Computed effects of mutations in a nanobody against an NfeD-like C-terminal domain protein

The target was the NfeD-like C-terminal domain-containing protein from unclassified Cyanobacteriota, of which the sequence shown may be a single domain.

Target sequence: MMMLLPKTNSLDYAIVDKPIALHQPGRIKYQGTYWKAALADPSCERIEVGESVRVVDRQGITLLVTPVSFESV

Starting nanobody, numbered sequentially along the chain: QVQLQESGGGLVQTGGSLRLSCKASGRTSGIDITAWSRQAPGKQREFVASIDESDGSTYYSGSVKGRFTVSRDNAKETVYLQMNDLKPEDSAVYYCAAIEERYRKGRLIAIFYWGRGTQVTVSS

Computed backbone of the complex, before any changes:
Amino acid sequence: MMMLLPKTNSLDYAIVDKPIALHQPGRIKYQGTYWKAALADPSCERIEVGESVRVVDRQGITLLVTPVSFESV
Amino acid sequence: QVQLQESGGGLVQTGGSLRLSCKASGRTSGIDITAWSRQAPGKQREFVASIDESDGSTYYSGSVKGRFTVSRDNAKETVYLQMNDLKPEDSAVYYCAAIEERYRKGRLIAIFYWGRGTQVTVSS
């Protein structure tokens, strides 16, 4: 079963391109281009390449993200 | 569970307009985003437009920006897609989705509830 809409950056979801760790910003592909990204919540210590994230805020040129899993009902 | 019902599809000529409706029923609390997608035969389902239920922010794919408008009524139980200046490439089954975001075990879980779809056919 298809679990997701086709991935687009227009829903504030994005794909990690360089790992994001506590105190070590990474990179996401978001809205057709690459952005520097950092963890929004330190309780998540690391997000790996290929994982999905939700963009929850922006501080300057850095996007703050939270890892996300998708389920369809 | 939330249930979604699309309506308003049909046959229209190029340059015409249609208004699709997505009515939500059942448990609607907790829905964060309502989105429209579409799927033409032989193609992948693609994003069309969305509206954030909390602040009304809207987002559009590049192929429909300026021609389509997503909105909701005051009761927040129905989301609309106004489609203007329709083109044959807009022909597809249009689906609405309700998206609930929950925090679970240290992650955000995005749960999608899909409607059954409504056919839009734009004749040349």

Both the structures and the outcomes reported here were computed, the outcomes by scoring the predicted binding interface, and nothing was measured.

The first round used the starting design as the template and made one mutation, I111H. I111 sat in CDR3 and made only marginal contact with the target's E71 and V73. I111H was predicted to weaken binding, so the template stayed unchanged. H111 could not be placed with confidence. A polar imidazole probably suited the spot beside V73 less well than an aliphatic side chain.

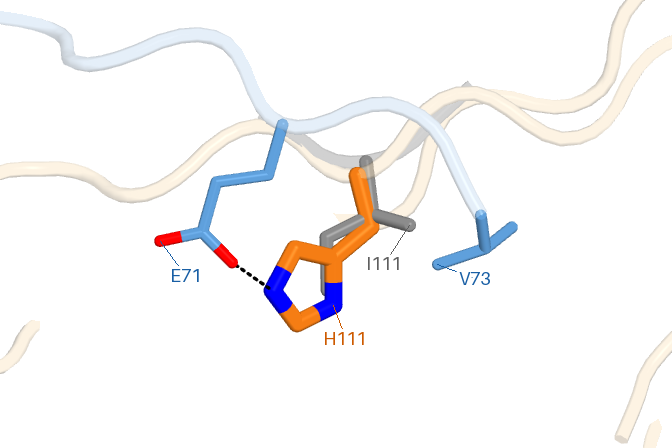
I111H in close-up, with the old side chain in gray, the new one in orange and the target's E71 and V73 in blue. Dashes in these pictures mark polar contacts in a single prediction; the text goes by what most predictions agree on, which may be fewer bonds.

The next round combined two CDR3 mutations, G106Y and F112V. G106 had no steady contact with the target. F112 lay against the target's F70, and its backbone hydrogen-bonded with E71 and V73. Together, the changes were predicted to help, and both were carried into the template. Y106 now touched S43 and C44, while V112 kept the backbone bonds but lost F70. Elsewhere, I33 in CDR1 reached Y13 and S50 in CDR2 reached L11. The added contacts probably outweighed the lost one, though the two mutations were not tested apart.

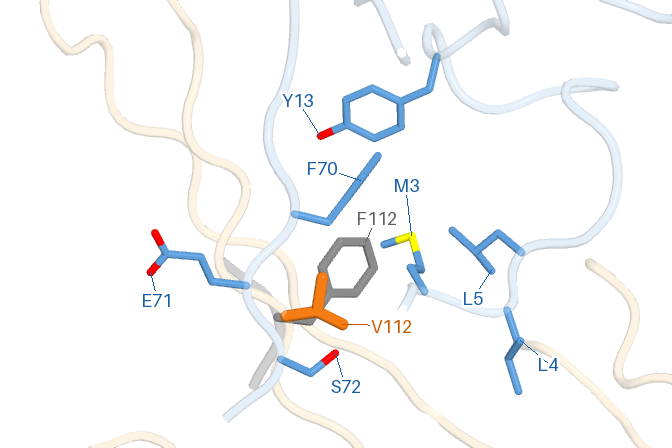
F112V in close-up, with target residues including L4, L5, F70, E71 and V73.

Three mutations followed: Y59L in CDR2, and E101S and Y106F in CDR3. Y59 touched the target's S10. E101 lay against Y13 and R54, with a hydrogen bond to the former and a salt bridge to the latter, and Y106 touched S43 and C44. With these mutations, the complex was predicted to be less stable, and the template was kept. L59 touched both S10 and L11, F106 kept its contacts, and S101 still hydrogen-bonded to R54. Loss of the E101 charge opposite R54 was a likely cause, although the binder's D32 formed a new salt bridge there. The three effects could not be separated.

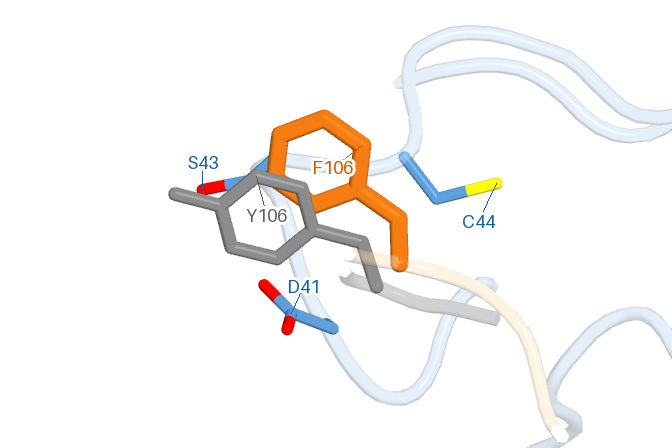
Y106F in close-up, with the target's D41, S43 and C44.

The following round tested Y59F, L108D and I111T. Y59 again touched S10, and I111 only grazed E71 and V73. L108, in CDR3, lay against the target's R54 and V68, and its backbone hydrogen-bonded with P67 and S69. The computed call was much worse, and the template did not change. None of the three new residues could be placed with confidence, so the contacts offered no direct explanation. One plausible cost was a charged side chain at 108, next to nonpolar V68.

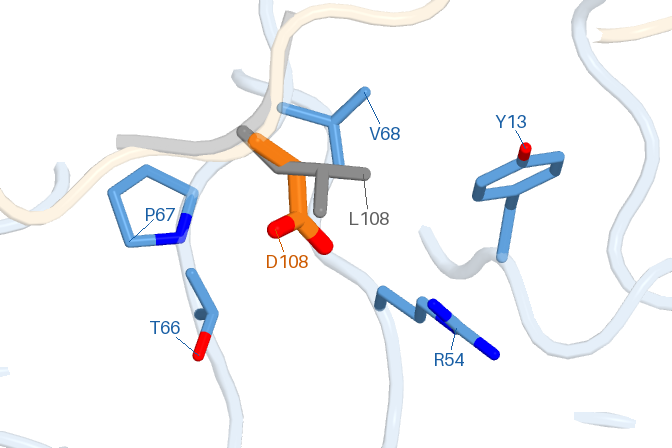
L108D in close-up, with target residues including R54, P67 and V68.

Next came S50A in CDR2 with A110I and V112F in CDR3. S50 touched the target's L11. A110 lay against F70 and made backbone hydrogen bonds with S69 and E71, while V112 had only its backbone bonds with E71 and V73. Predicted affinity increased relative to the template, and all three mutations were carried forward, returning phenylalanine to position 112. A50 now touched P6, I110 kept the contacts of A110, and F112 lay against L4 and L5 with its backbone bonds intact. F47, in the framework, also reached L4 and L5, and I33 moved from Y13 to P6. The contact between Y59 and S10 and the hydrogen bond between E101 and Y13 were lost. Broader nonpolar contact around L4, L5 and P6 probably outweighed those losses, but no single mutation could be credited.

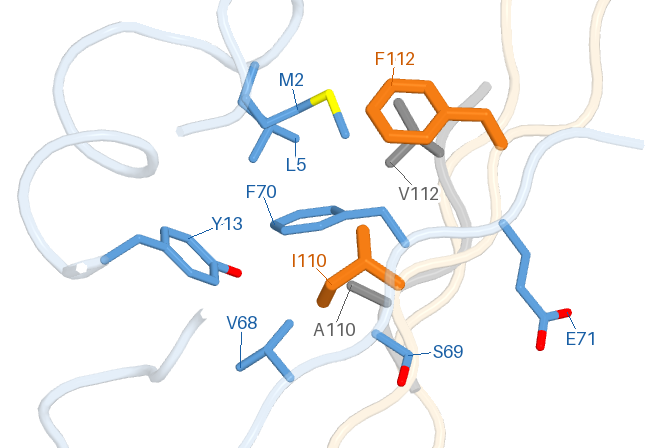
V112F and A110I in close-up, with target residues including L5, V68, S69, F70 and E71.

I109Y was then tested alone. I109, in CDR3, lay against the target's E71. The variant was expected to surpass the template in binding the target, and Y109 was carried forward. The new side chain touched S69 as well as E71. The larger tyrosine, with its polar hydroxyl, probably suited this partly polar patch better than isoleucine.

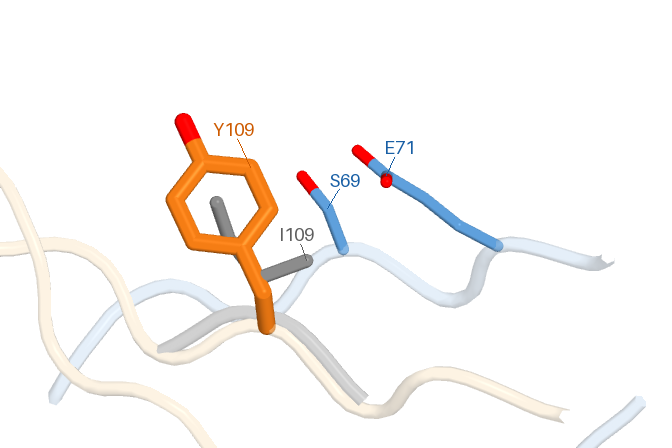
I109Y in close-up, with the target's S69 and E71.

Y59F was another single mutation. In the current template, Y59 touched the target's P6 and T8. The change was predicted to have no real effect on binding, and the template kept Y59. F59 touched the same two residues, which suggests that the aromatic ring supplied the useful contact and the hydroxyl added little.

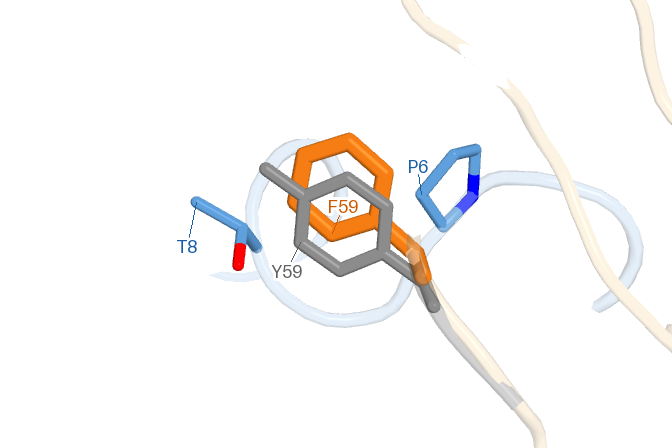
Y59F in close-up, with the target's P6 and T8.

L108H was also made alone. L108 still lay against the target's R54 and V68, with backbone hydrogen bonds to P67 and S69. The change seemed, by prediction, to hurt badly, and L108 was retained. H108 kept every one of these contacts, so the contacts themselves did not explain the large drop. The likeliest reason was polarity, with imidazole a poorer match than leucine for V68.

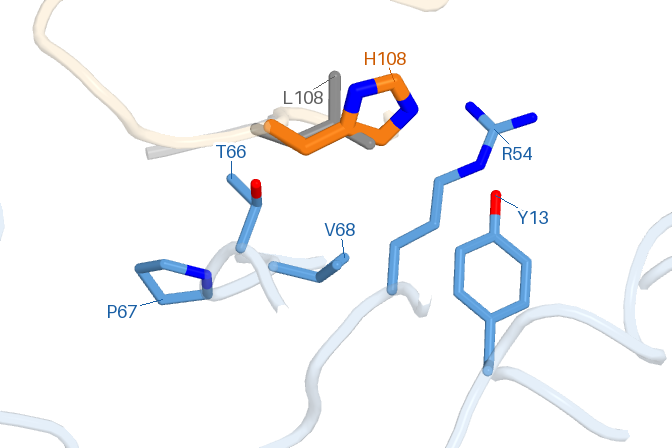
L108H in close-up, with target residues including R54, P67 and V68.

The next round paired R107P with I111N, both in CDR3. R107 formed a salt bridge with the target's E51, lay against P67 and hydrogen-bonded to S69, whereas I111 made only slight contact with E71 and V73. Following these mutations, the complex was predicted to be much less stable, and neither was kept. Neither new residue could be placed with confidence. Proline has no positive charge to pair with E51, which probably accounted for part of the loss, but I111N was not isolated.

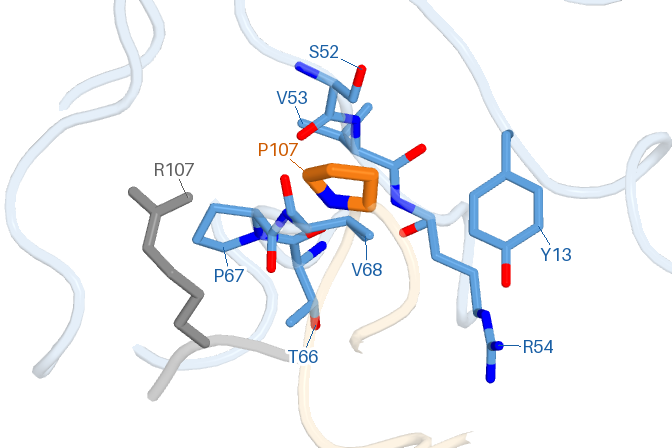
R107P in close-up, the variant laid onto the earlier design's pose, with target residues including T66, P67 and V68.

I33Y, Y106N and Y113K were tested together. I33 touched the target's P6, Y106 touched D41, S43 and C44, and Y113, at the end of CDR3, lay against V73. The computed call was worse, and the template stood. Y33 kept P6 and gained a hydrogen bond to N9. N106 kept D41 and C44 and hydrogen-bonded to S43, K113 still touched V73, and I111 now touched V73 too. These contacts did not explain the result. A charged lysine against nonpolar V73 was one possible cost.

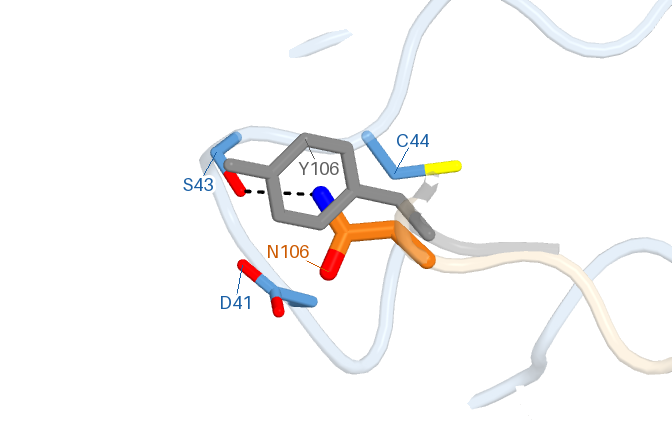
Y106N in close-up, with the target's D41, S43 and C44.

Two CDR3 mutations came next, Y103G and I110R. Y103 made marginal contact with the target's D41 and T66. I110 lay against F70 and made backbone hydrogen bonds with S69 and E71. Predicted affinity decreased sharply relative to the template, which was retained. G103 had no steady contact. R110 kept F70 and the backbone bonds, touched L11 and hydrogen-bonded to the backbone of S10, but it sat near R54, which carries the same charge. I33 shifted from P6 to T8 and L11, and D52 hydrogen-bonded to S10, while R45 lost L4 and A50 lost P6. Repulsion between the two arginines was a likely contributor.

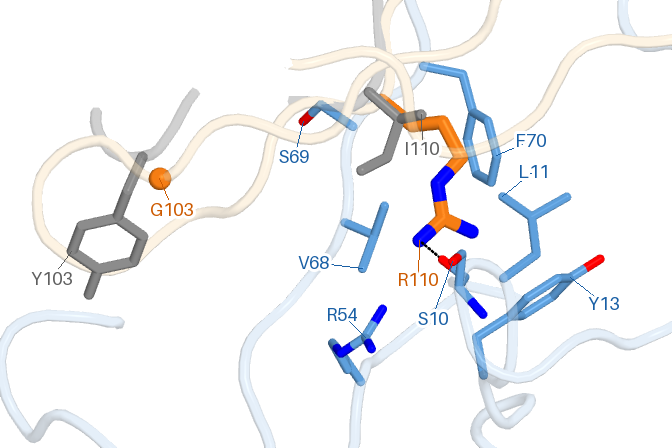
I110R and Y103G in close-up, with target residues including S10, L11, R54 and F70.

L108Q and Y109H were then combined. L108 held its contacts with the target's R54 and V68 and its backbone bonds with P67 and S69, and Y109 touched S69 and E71. The variant was expected to fall far short of the template in binding the target, and neither mutation was kept. Q108 preserved the contacts of L108 and added a hydrogen bond to R54. H109 hydrogen-bonded to S69 but lost contact with E71, and A50 lost P6. The new hydrogen bonds evidently did not compensate, perhaps because polar glutamine suited V68 poorly.

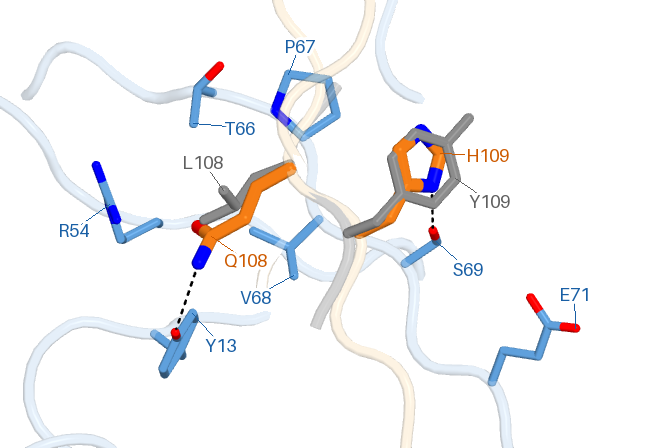
L108Q and Y109H in close-up, with target residues including R54, V68, S69 and E71.

Y106V was made alone. Y106 touched the target's D41, S43 and C44. The mutation was predicted to have no clear effect on binding, and Y106 stayed in the template. V106 kept D41 and C44 but lost S43, so the tyrosine's extra reach probably mattered little here.

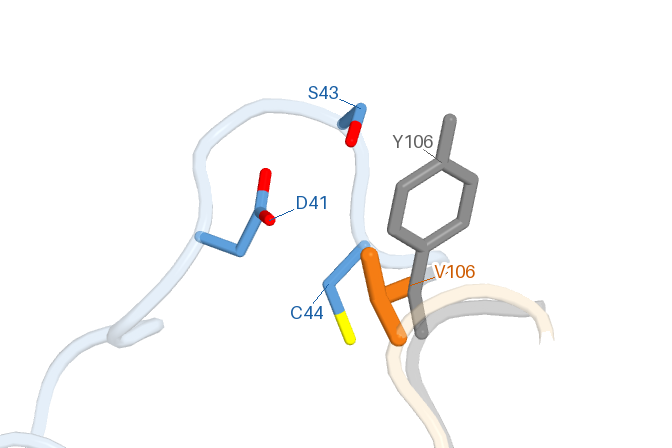
Y106V in close-up, with the target's D41, S43 and C44.

I111H was tested again, now in the improved template. I111 still only grazed the target's E71 and V73. The change seemed, by prediction, to hurt badly, and I111 was retained. H111 had no steady contact, and the whole nanobody settled in a different pose. As before, a polar side chain was probably a poor substitute for isoleucine, though the shifted pose made a local explanation uncertain.

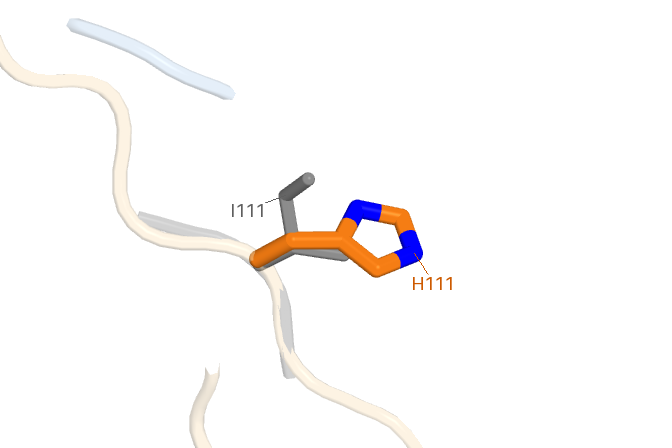
I111H in close-up, the old binder laid onto the new pose, where no target residue is close enough to be drawn.

Y103S and I111N followed as a pair. Y103 made marginal contact with the target's D41 and T66, and I111 with E71 and V73. Following these mutations, the complex was predicted to be much less stable, and the template was unchanged. Neither new residue could be placed with confidence. Replacing isoleucine with polar asparagine near V73 was a plausible cause, but the pair was not separated.

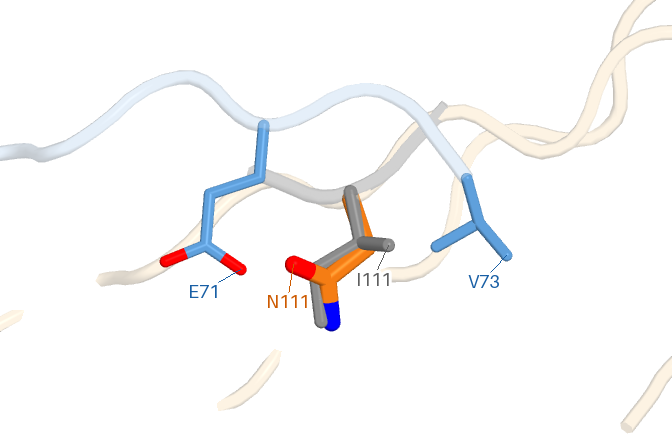
I111N in close-up, the variant laid onto the earlier design's pose, with the target's E71 and V73.

The next round combined Y106G with L108I. Y106 touched the target's D41, S43 and C44, while L108 lay against R54 and V68 and made its backbone bonds with P67 and S69. The computed call was better, and both mutations entered the template, restoring the original glycine at 106. G106 made only slight contacts. I108 kept those of L108 and added T66, and Y103 now hydrogen-bonded to D41. The gains at 108 and 103 probably offset the smaller residue at 106, although the mutations were not tested apart.

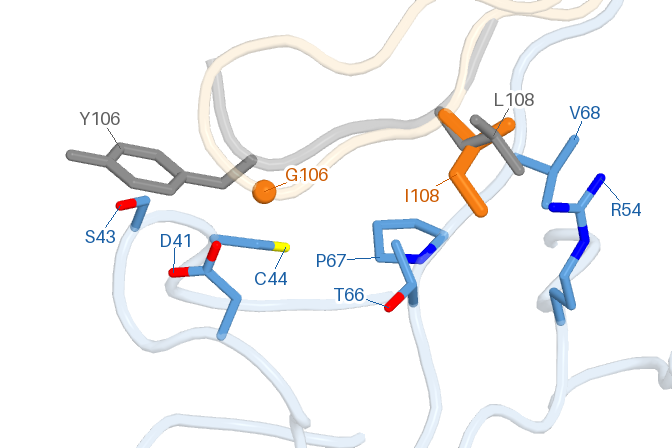
L108I and Y106G in close-up, with target residues including D41, R54, T66 and V68.

Y103W and I108Y were then made in this template. Y103 hydrogen-bonded to the target's D41. I108 lay against R54, T66 and V68, with backbone bonds to P67 and S69. Predicted affinity decreased sharply relative to the template, and neither mutation was kept. Y108 preserved the contacts of I108 and added V56, but W103 only grazed D41 without the hydrogen bond. I33 also gained T8 and L11, D52 hydrogen-bonded to S10, and F47 lost L5. Loss of the Y103 hydrogen bond was a likely contributor, and the added contacts did not make up for the change.

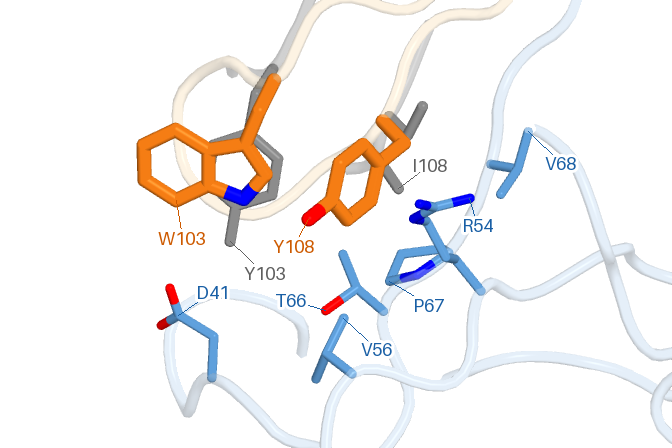
I108Y and Y103W in close-up, with target residues including D41, R54, V56 and V68.

The best design overall was therefore the template carrying S50A, L108I, I109Y and A110I relative to the start. It was predicted to bind far better than the starting nanobody.

Best design: QVQLQESGGGLVQTGGSLRLSCKASGRTSGIDITAWSRQAPGKQREFVAAIDESDGSTYYSGSVKGRFTVSRDNAKETVYLQMNDLKPEDSAVYYCAAIEERYRKGRIYIIFYWGRGTQVTVSS

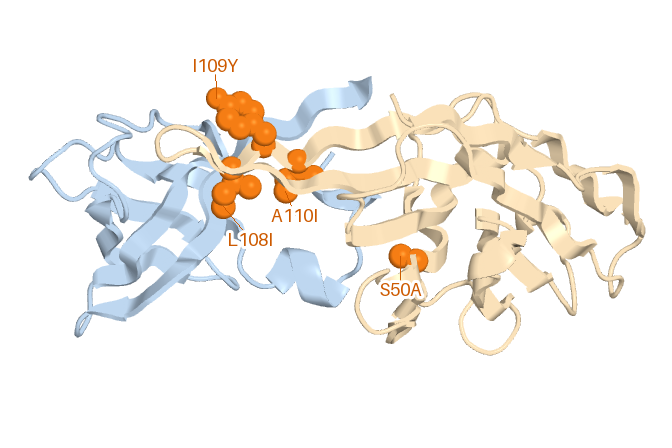
The whole final complex, with the target in pale blue, the binder in pale orange and the side chains that differ from the start as orange spheres.

Taken together, the predictions favored a binder whose CDR3 runs along the target's P67 to V73 strand through backbone hydrogen bonds from positions 108, 110 and 112. Position 108 called for an aliphatic side chain: histidine alone was much worse, and aspartate, glutamine and tyrosine each appeared in much worse combinations. Position 111 favored isoleucine despite its slight contact, since histidine lost ground twice on its own. At 109, tyrosine was preferred to isoleucine. Isoleucine at 110 came in with a gain, whereas arginine there, near the target's R54, belonged to a much worse pair.

Charge pairing also appeared to matter. The predictions supported keeping R107 opposite the target's E51 and E101 opposite R54, although both were only replaced alongside other residues. Y103 was likewise best left in place, with the same doubt. Around the target's L4, L5 and P6, the favored surface was nonpolar, built from I33, F47, A50 and F112, with an aromatic ring at 59, where tyrosine and phenylalanine were equivalent. Position 106 was tolerant, as tyrosine and valine scored alike and glycine served in the best design. The main things to avoid were polar or charged side chains at 108 and 111 and a positive charge near R54. New contacts alone were no guarantee of a better prediction.